# Nanobody mutants against an SH3 domain-containing protein from Lentibacter algarum

Target sequence: MRGTILPVTLILMLASSCGKLTTEHTSVVGTGPDELLKLRAGPGLGYRVTLGLPEGTMLNRLDCVTEIGWCRVSLEAAPQITGFVSADYLSAH

Starting nanobody, numbered sequentially along the chain: QLQLVESGGGLVQAGGSMRLSCAASRNIINYIMGWHRQAPGKQRELVAKIIFDYTDYADSVKGRFTISRDNTKNTVYLQMNSLKVEDTAVYYCAAGAIWSRETYWGQGTQVTVSS

All structures and binding outcomes here are computed predictions, not experimental measurements.

## p.Tyr54Gly

Binder Tyr54, in CDR2, rests against target Ile81. The modeled complex suggests that p.Tyr54Gly greatly loosens binding relative to the starting design, which remains the running best. The mutant cannot be placed reliably on the target. Glycine has no side chain, so the cover over Ile81 is probably lost.

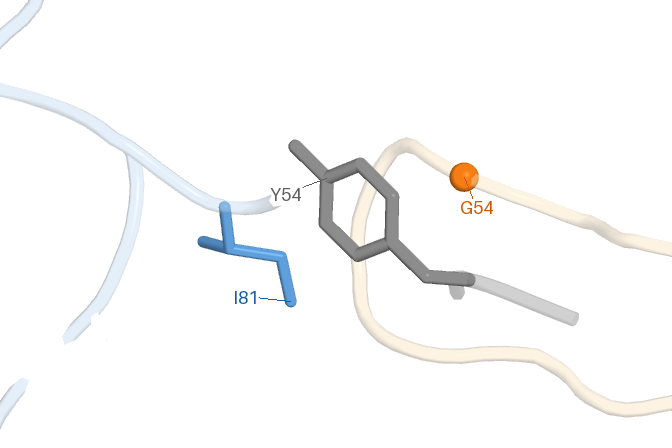
Binder p.Tyr54Gly near target Ile81, with the old side chain in gray, the new residue in orange and the target in blue. Throughout, dashed lines are the polar contacts of just the one model drawn; the text goes by what most predictions agree on, which may be fewer bonds.

## p.Phe52Asn

Binder Phe52, also in CDR2, contacts target Leu51 and Ile81. In terms of binding, p.Phe52Asn presumably makes the nanobody far inferior to the running best. No dependable bound structure emerges. A small polar amide is likely a poor partner for these aliphatic side chains.

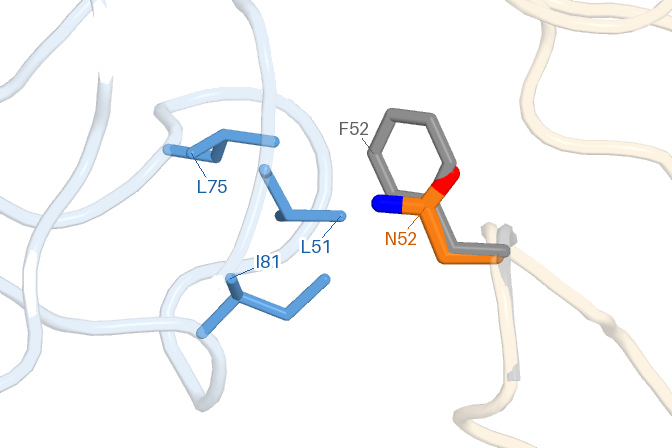
Binder p.Phe52Asn, overlaid on the earlier pose, with target Leu51, Leu75 and Ile81.

## p.Ile32Leu

Binder Ile32, in CDR1, sits against target Ala77. With p.Ile32Leu adopted, the target is expected to be held more tightly, and this mutant becomes the running best. Leu32 only grazes Ala77 in this model, so the contacts do not explain the gain.

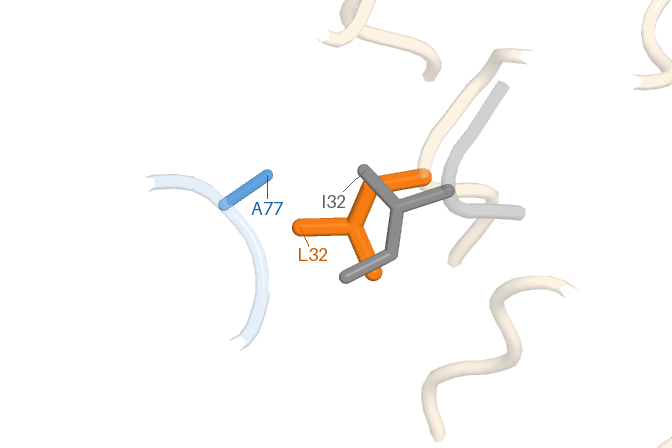
Binder p.Ile32Leu beside target Ala77.

## p.Phe52Met

This mutation swaps the ring of binder Phe52, which lies on target Leu51 and Ile81, for a flexible thioether. The predicted binding call for p.Phe52Met is a loss. Met52 keeps both partners and adds target Thr50, while binder Ile51 settles against Ile81. Methionine costs less than asparagine did, suggesting that hydrophobicity helps but a rigid ring fits better.

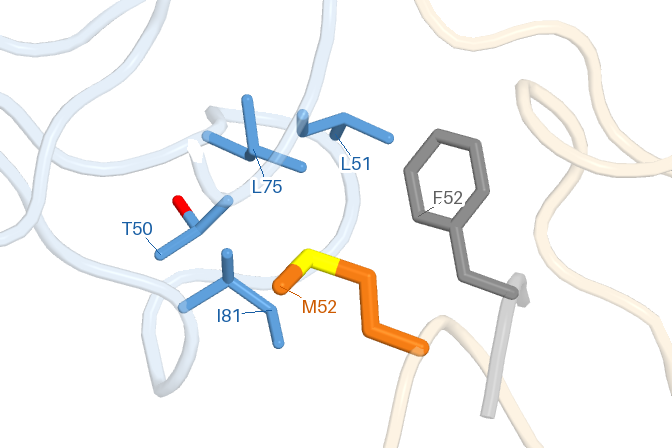
Binder p.Phe52Met with target Thr50, Leu51, Leu75 and Ile81.

## p.Ser100Val

Binder Ser100, in CDR3, makes only glancing contact with target Met58. With p.Ser100Val, computed affinity is sharply diminished versus the running best. The mutant's placement is too uncertain to assign contacts. A β-branched, nonpolar residue may disturb the loop's conformation.

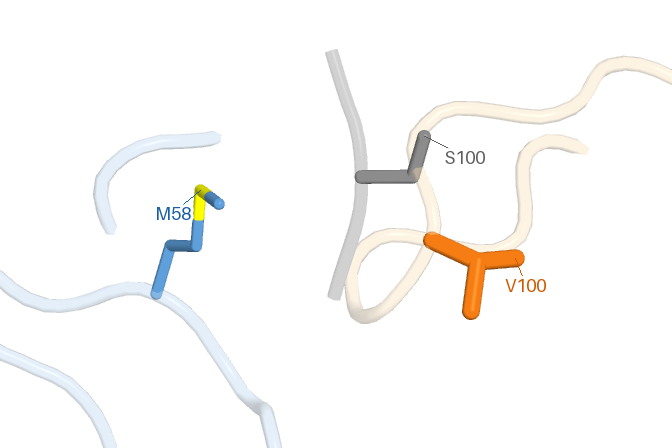
Binder p.Ser100Val beside target Met58.

## p.Ile51Asp

Binder Ile51, in CDR2, lightly brushes target Ala77, Ala78 and Ile81. If p.Ile51Asp is introduced, binding is predicted to weaken greatly. No convincing complex is obtained. Removing water from a carboxylate beside these nonpolar residues would probably be costly.

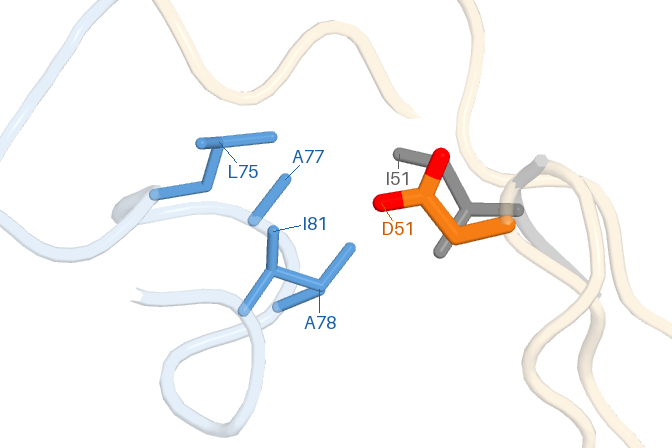
Binder p.Ile51Asp, overlaid on the earlier pose, with target Leu75, Ala77, Ala78 and Ile81.

## p.Tyr54Arg

In the running best, binder Tyr54 contacts target Gln80 as well as Ile81. Modeling suggests that p.Tyr54Arg severely loosens binding, and the bound arrangement is uncertain. Arginine is large but flexible and charged, so bulk alone seems unable to replace the aromatic ring.

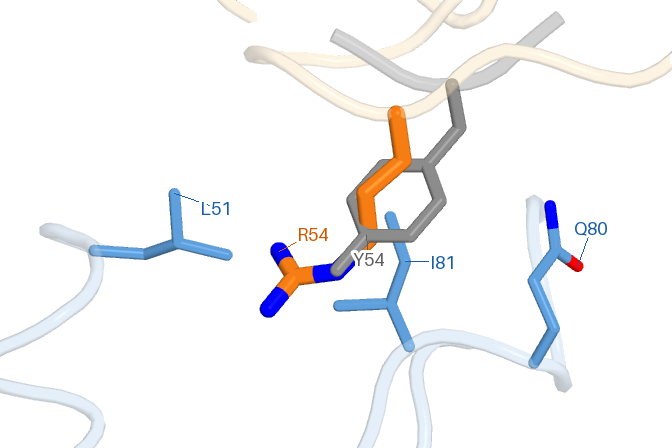
Binder p.Tyr54Arg with target Leu51, Gln80 and Ile81.

## p.Asn30Gln

Binder Asn30, in CDR1, leans on target Pro54. Lengthening it through p.Asn30Gln presumably makes the nanobody an inferior binder to the running best. Gln30 retains Pro54 and adds a hydrogen bond to the backbone of target Gly52. The contacts do not account for the loss, though the bond may not repay the cost of ordering a longer polar side chain.

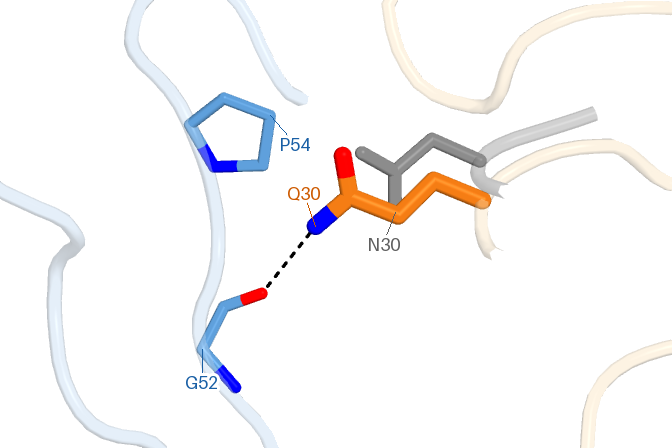
Binder p.Asn30Gln with target Gly52 and Pro54.

## p.Ile51Leu

This mutation moves the branch point of binder Ile51, which only skims target Ala77, Ala78 and Ile81. Should p.Ile51Leu be adopted, the target is predicted to be held more tightly, and the mutation joins p.Ile32Leu in the running best. The new leucine packs against Ile81, while binder Tyr54 gains contact with Ala78 and a hydrogen bond to target Gln80. Leucine's shape may seat CDR2 better while keeping the site nonpolar.

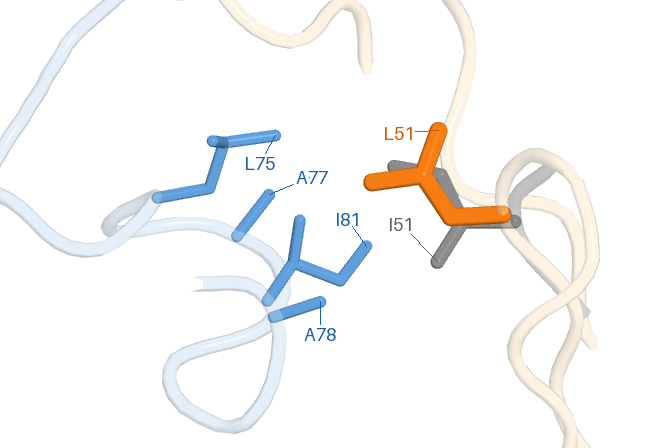
Binder p.Ile51Leu with target Leu75, Ala77, Ala78 and Ile81.

## p.Leu32Ser

In the running best, binder Leu32 now rests against target Ala77. The computed binding call for p.Leu32Ser is a loss. Ser32 scarcely reaches Ala77, and binder Tyr54 loses its contacts with target Ala78 and Gln80, including the hydrogen bond. Nonpolar bulk here may both cover Ala77 and help position CDR2.

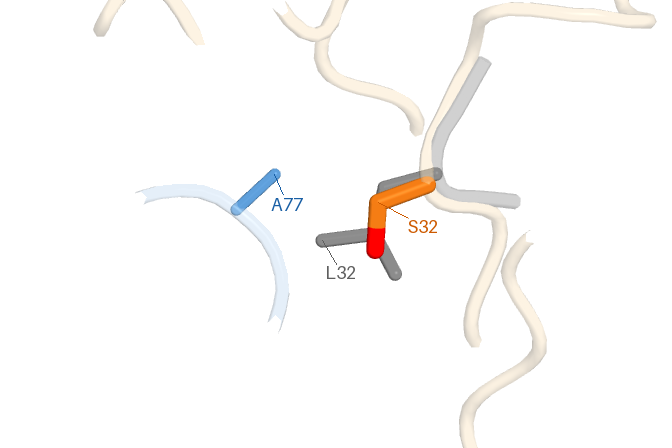
Binder p.Leu32Ser beside target Ala77.

## p.Trp99Leu

Binder Trp99, in CDR3, lies across target Pro54 and Gly56. With p.Trp99Leu, predicted affinity falls far below that of the running best. Leu99 touches Gly56 and target Thr57 but leaves Pro54. Binder Leu32 and Ile98 gain target Ala78 and Ala77, respectively, while binder Tyr54 loses Ala78. These shifts apparently cannot compensate for removing a broad, flat ring from the target loop.

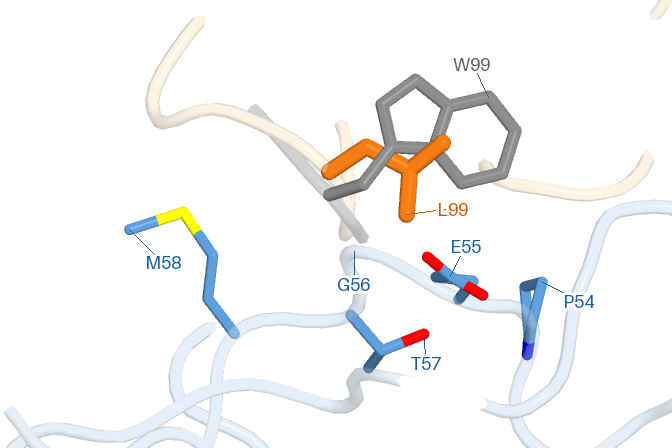
Binder p.Trp99Leu with target Pro54, Glu55, Gly56, Thr57 and Met58.

## p.Asn30Phe

This mutation replaces the amide of binder Asn30, next to target Pro54, with a phenyl ring. If p.Asn30Phe is introduced, binding is expected to improve, and it is carried forward with both leucine mutations. Phe30 keeps Pro54 and also reaches target Leu36. The ring probably buries nonpolar surface that neither asparagine nor glutamine suits as well.

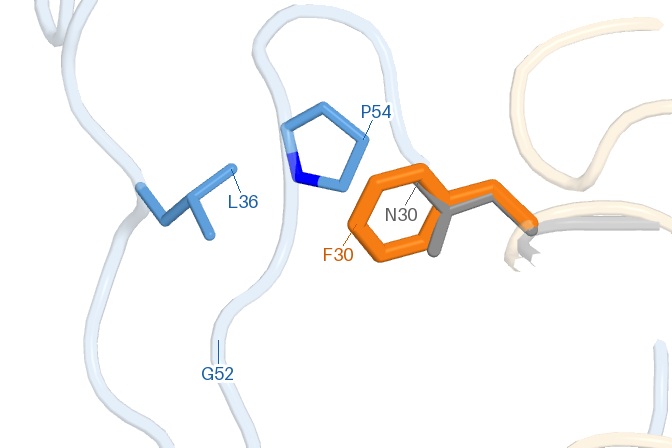
Binder p.Asn30Phe with target Leu36, Gly52 and Pro54.

## p.Tyr54Glu

Binder Tyr54 now lies against target Ala78, Gln80 and Ile81 and hydrogen-bonds to Gln80. The modeled complex suggests that p.Tyr54Glu loosens binding versus the running best. Glu54 still touches Gln80 and Ile81 but gives up Ala78 and the hydrogen bond, and binder Ile98 loses target Pro54. As with glycine and arginine, the missing ring is a likely cause.

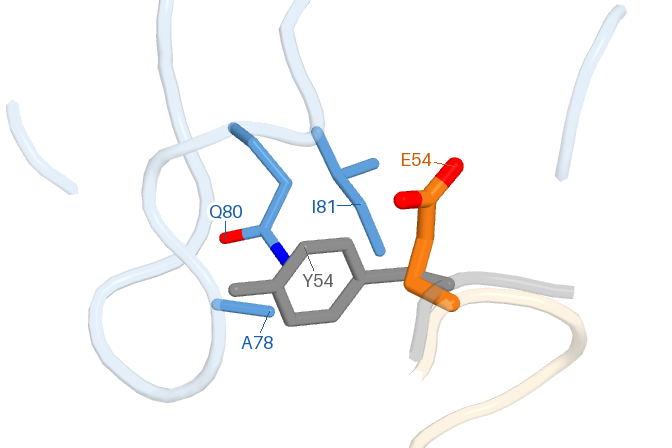
Binder p.Tyr54Glu with target Ala78, Gln80 and Ile81.

## p.Leu32Asp

This mutation places a charge where binder Leu32 meets target Ala77. For binding, p.Leu32Asp presumably leaves the nanobody inferior to the running best. Asp32 hardly contacts Ala77. Like serine, it seems too short and polar to cover the alanine methyl group.

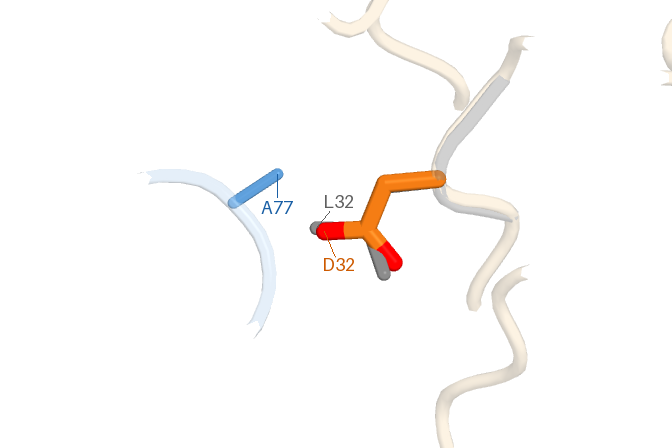
Binder p.Leu32Asp beside target Ala77.

## p.Ser100Ile

Binder Ser100 lies just within reach of target Met58. Should p.Ser100Ile be adopted, the target is expected to be held more weakly. Ile100 likewise only grazes Met58, so its bulk adds no evident packing, while its β-branching may constrain the loop.

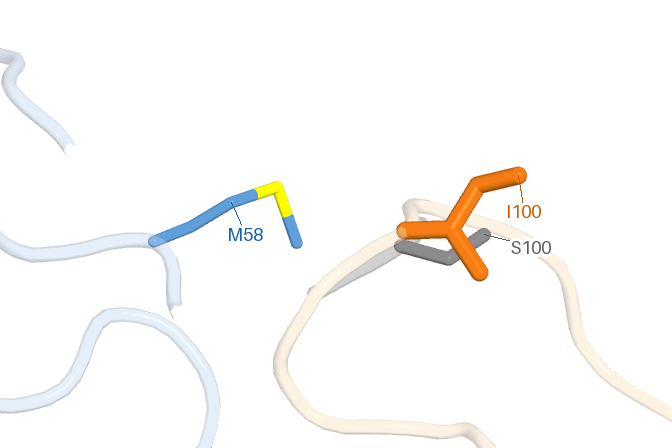
Binder p.Ser100Ile beside target Met58, with the earlier binder overlaid on the new pose.

## p.Ile98Thr

Binder Ile98, in CDR3, nestles against target Pro54 and Thr57, and its backbone hydrogen-bonds to that of target Met58. The modeled binding call for p.Ile98Thr is a large loss. Thr98 preserves the backbone bond but loses the packing. That bond alone thus appears insufficient without a hydrophobic side chain alongside it.

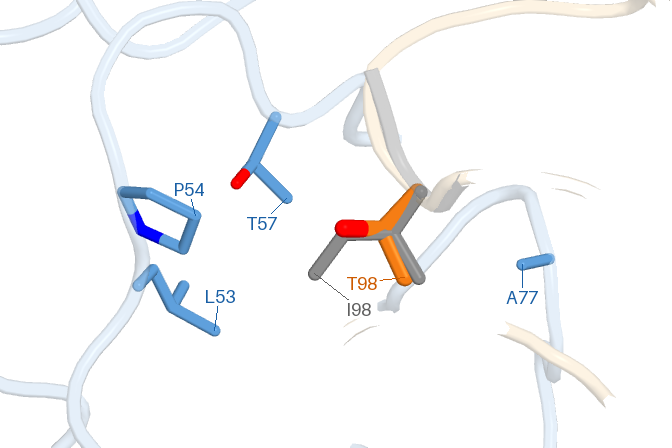
Binder p.Ile98Thr with target Leu53, Pro54, Thr57 and Ala77.

## p.Trp99Phe

This mutation shrinks the aromatic surface that binder Trp99 presents to target Pro54 and Gly56. With p.Trp99Phe, predicted affinity is diminished versus the running best. Phe99 keeps both partners, but binder Ile98 loses Pro54. The penalty is milder than for leucine, suggesting that a flat ring helps and the larger indole serves better.

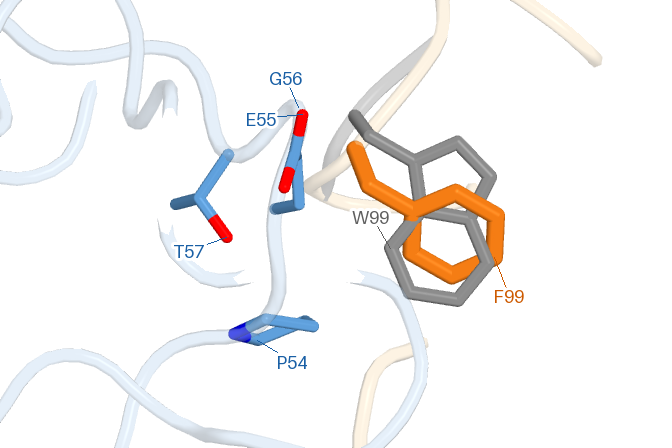
Binder p.Trp99Phe with target Pro54, Glu55, Gly56 and Thr57, the earlier binder overlaid on the new pose.

## p.Ser100Val with Phe30, Leu32 and Leu51 in the binder

Binder Ser100 still only brushes target Met58. If p.Ser100Val is introduced in this background, binding is predicted to weaken, though less severely than before. Val100 stays in marginal contact with Met58, and binder Ile98 loses target Pro54. Together with the isoleucine mutant, this suggests that β-branched, nonpolar residues suit this part of CDR3 poorly.

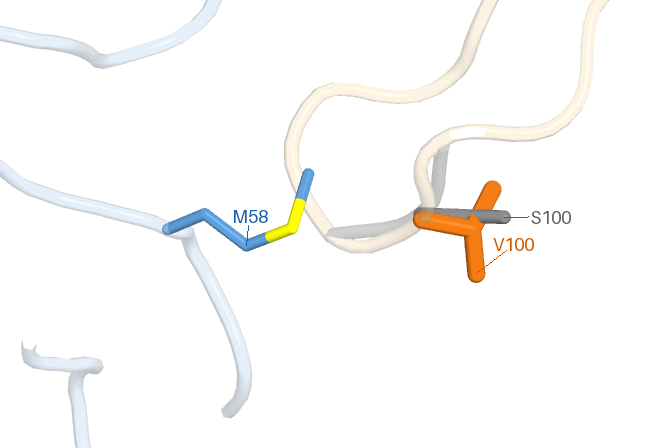
Binder p.Ser100Val beside target Met58.

## p.Asn30Phe/p.Ile32Leu/p.Ile51Leu

The best design overall combines these three mutations. It is predicted to bind far better than the starting nanobody, and its interface is modeled with confidence.

Final sequence: QLQLVESGGGLVQAGGSMRLSCAASRNIIFYLMGWHRQAPGKQRELVAKILFDYTDYADSVKGRFTISRDNTKNTVYLQMNSLKVEDTAVYYCAAGAIWSRETYWGQGTQVTVSS

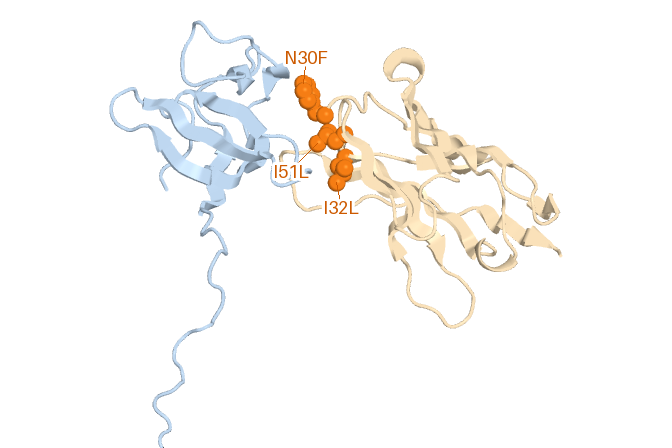
The whole final complex, with the target pale blue, the binder pale orange and side chains that differ from the start as orange spheres.

## What the predictions favor

The predictions favor well-shaped hydrophobic side chains on two parts of the target. Around target Pro54, they favor binder Phe30 reaching toward target Leu36, the broad ring of binder Trp99 over Pro54 and Gly56, and an aliphatic binder Ile98 whose backbone pairs with target Met58. Binder Arg101 also contacts Met58 and forms a salt bridge with target Glu76, although no mutant tests its contribution.

Around target Ala77 and Ile81, they favor leucine over isoleucine at binder positions 32 and 51. Aromatic residues complete this patch, with binder Phe52 against target Leu51, and binder Tyr54 covering target Ala78 and Ile81 while hydrogen-bonding to Gln80.

The predictions disfavor small, polar or charged replacements at these packing positions, loss of the rings at binder positions 52, 54 and 99, and valine or isoleucine in place of binder Ser100. Added contacts alone are an unreliable guide, since binder Met52 and Gln30 each gain an interaction yet lower predicted affinity.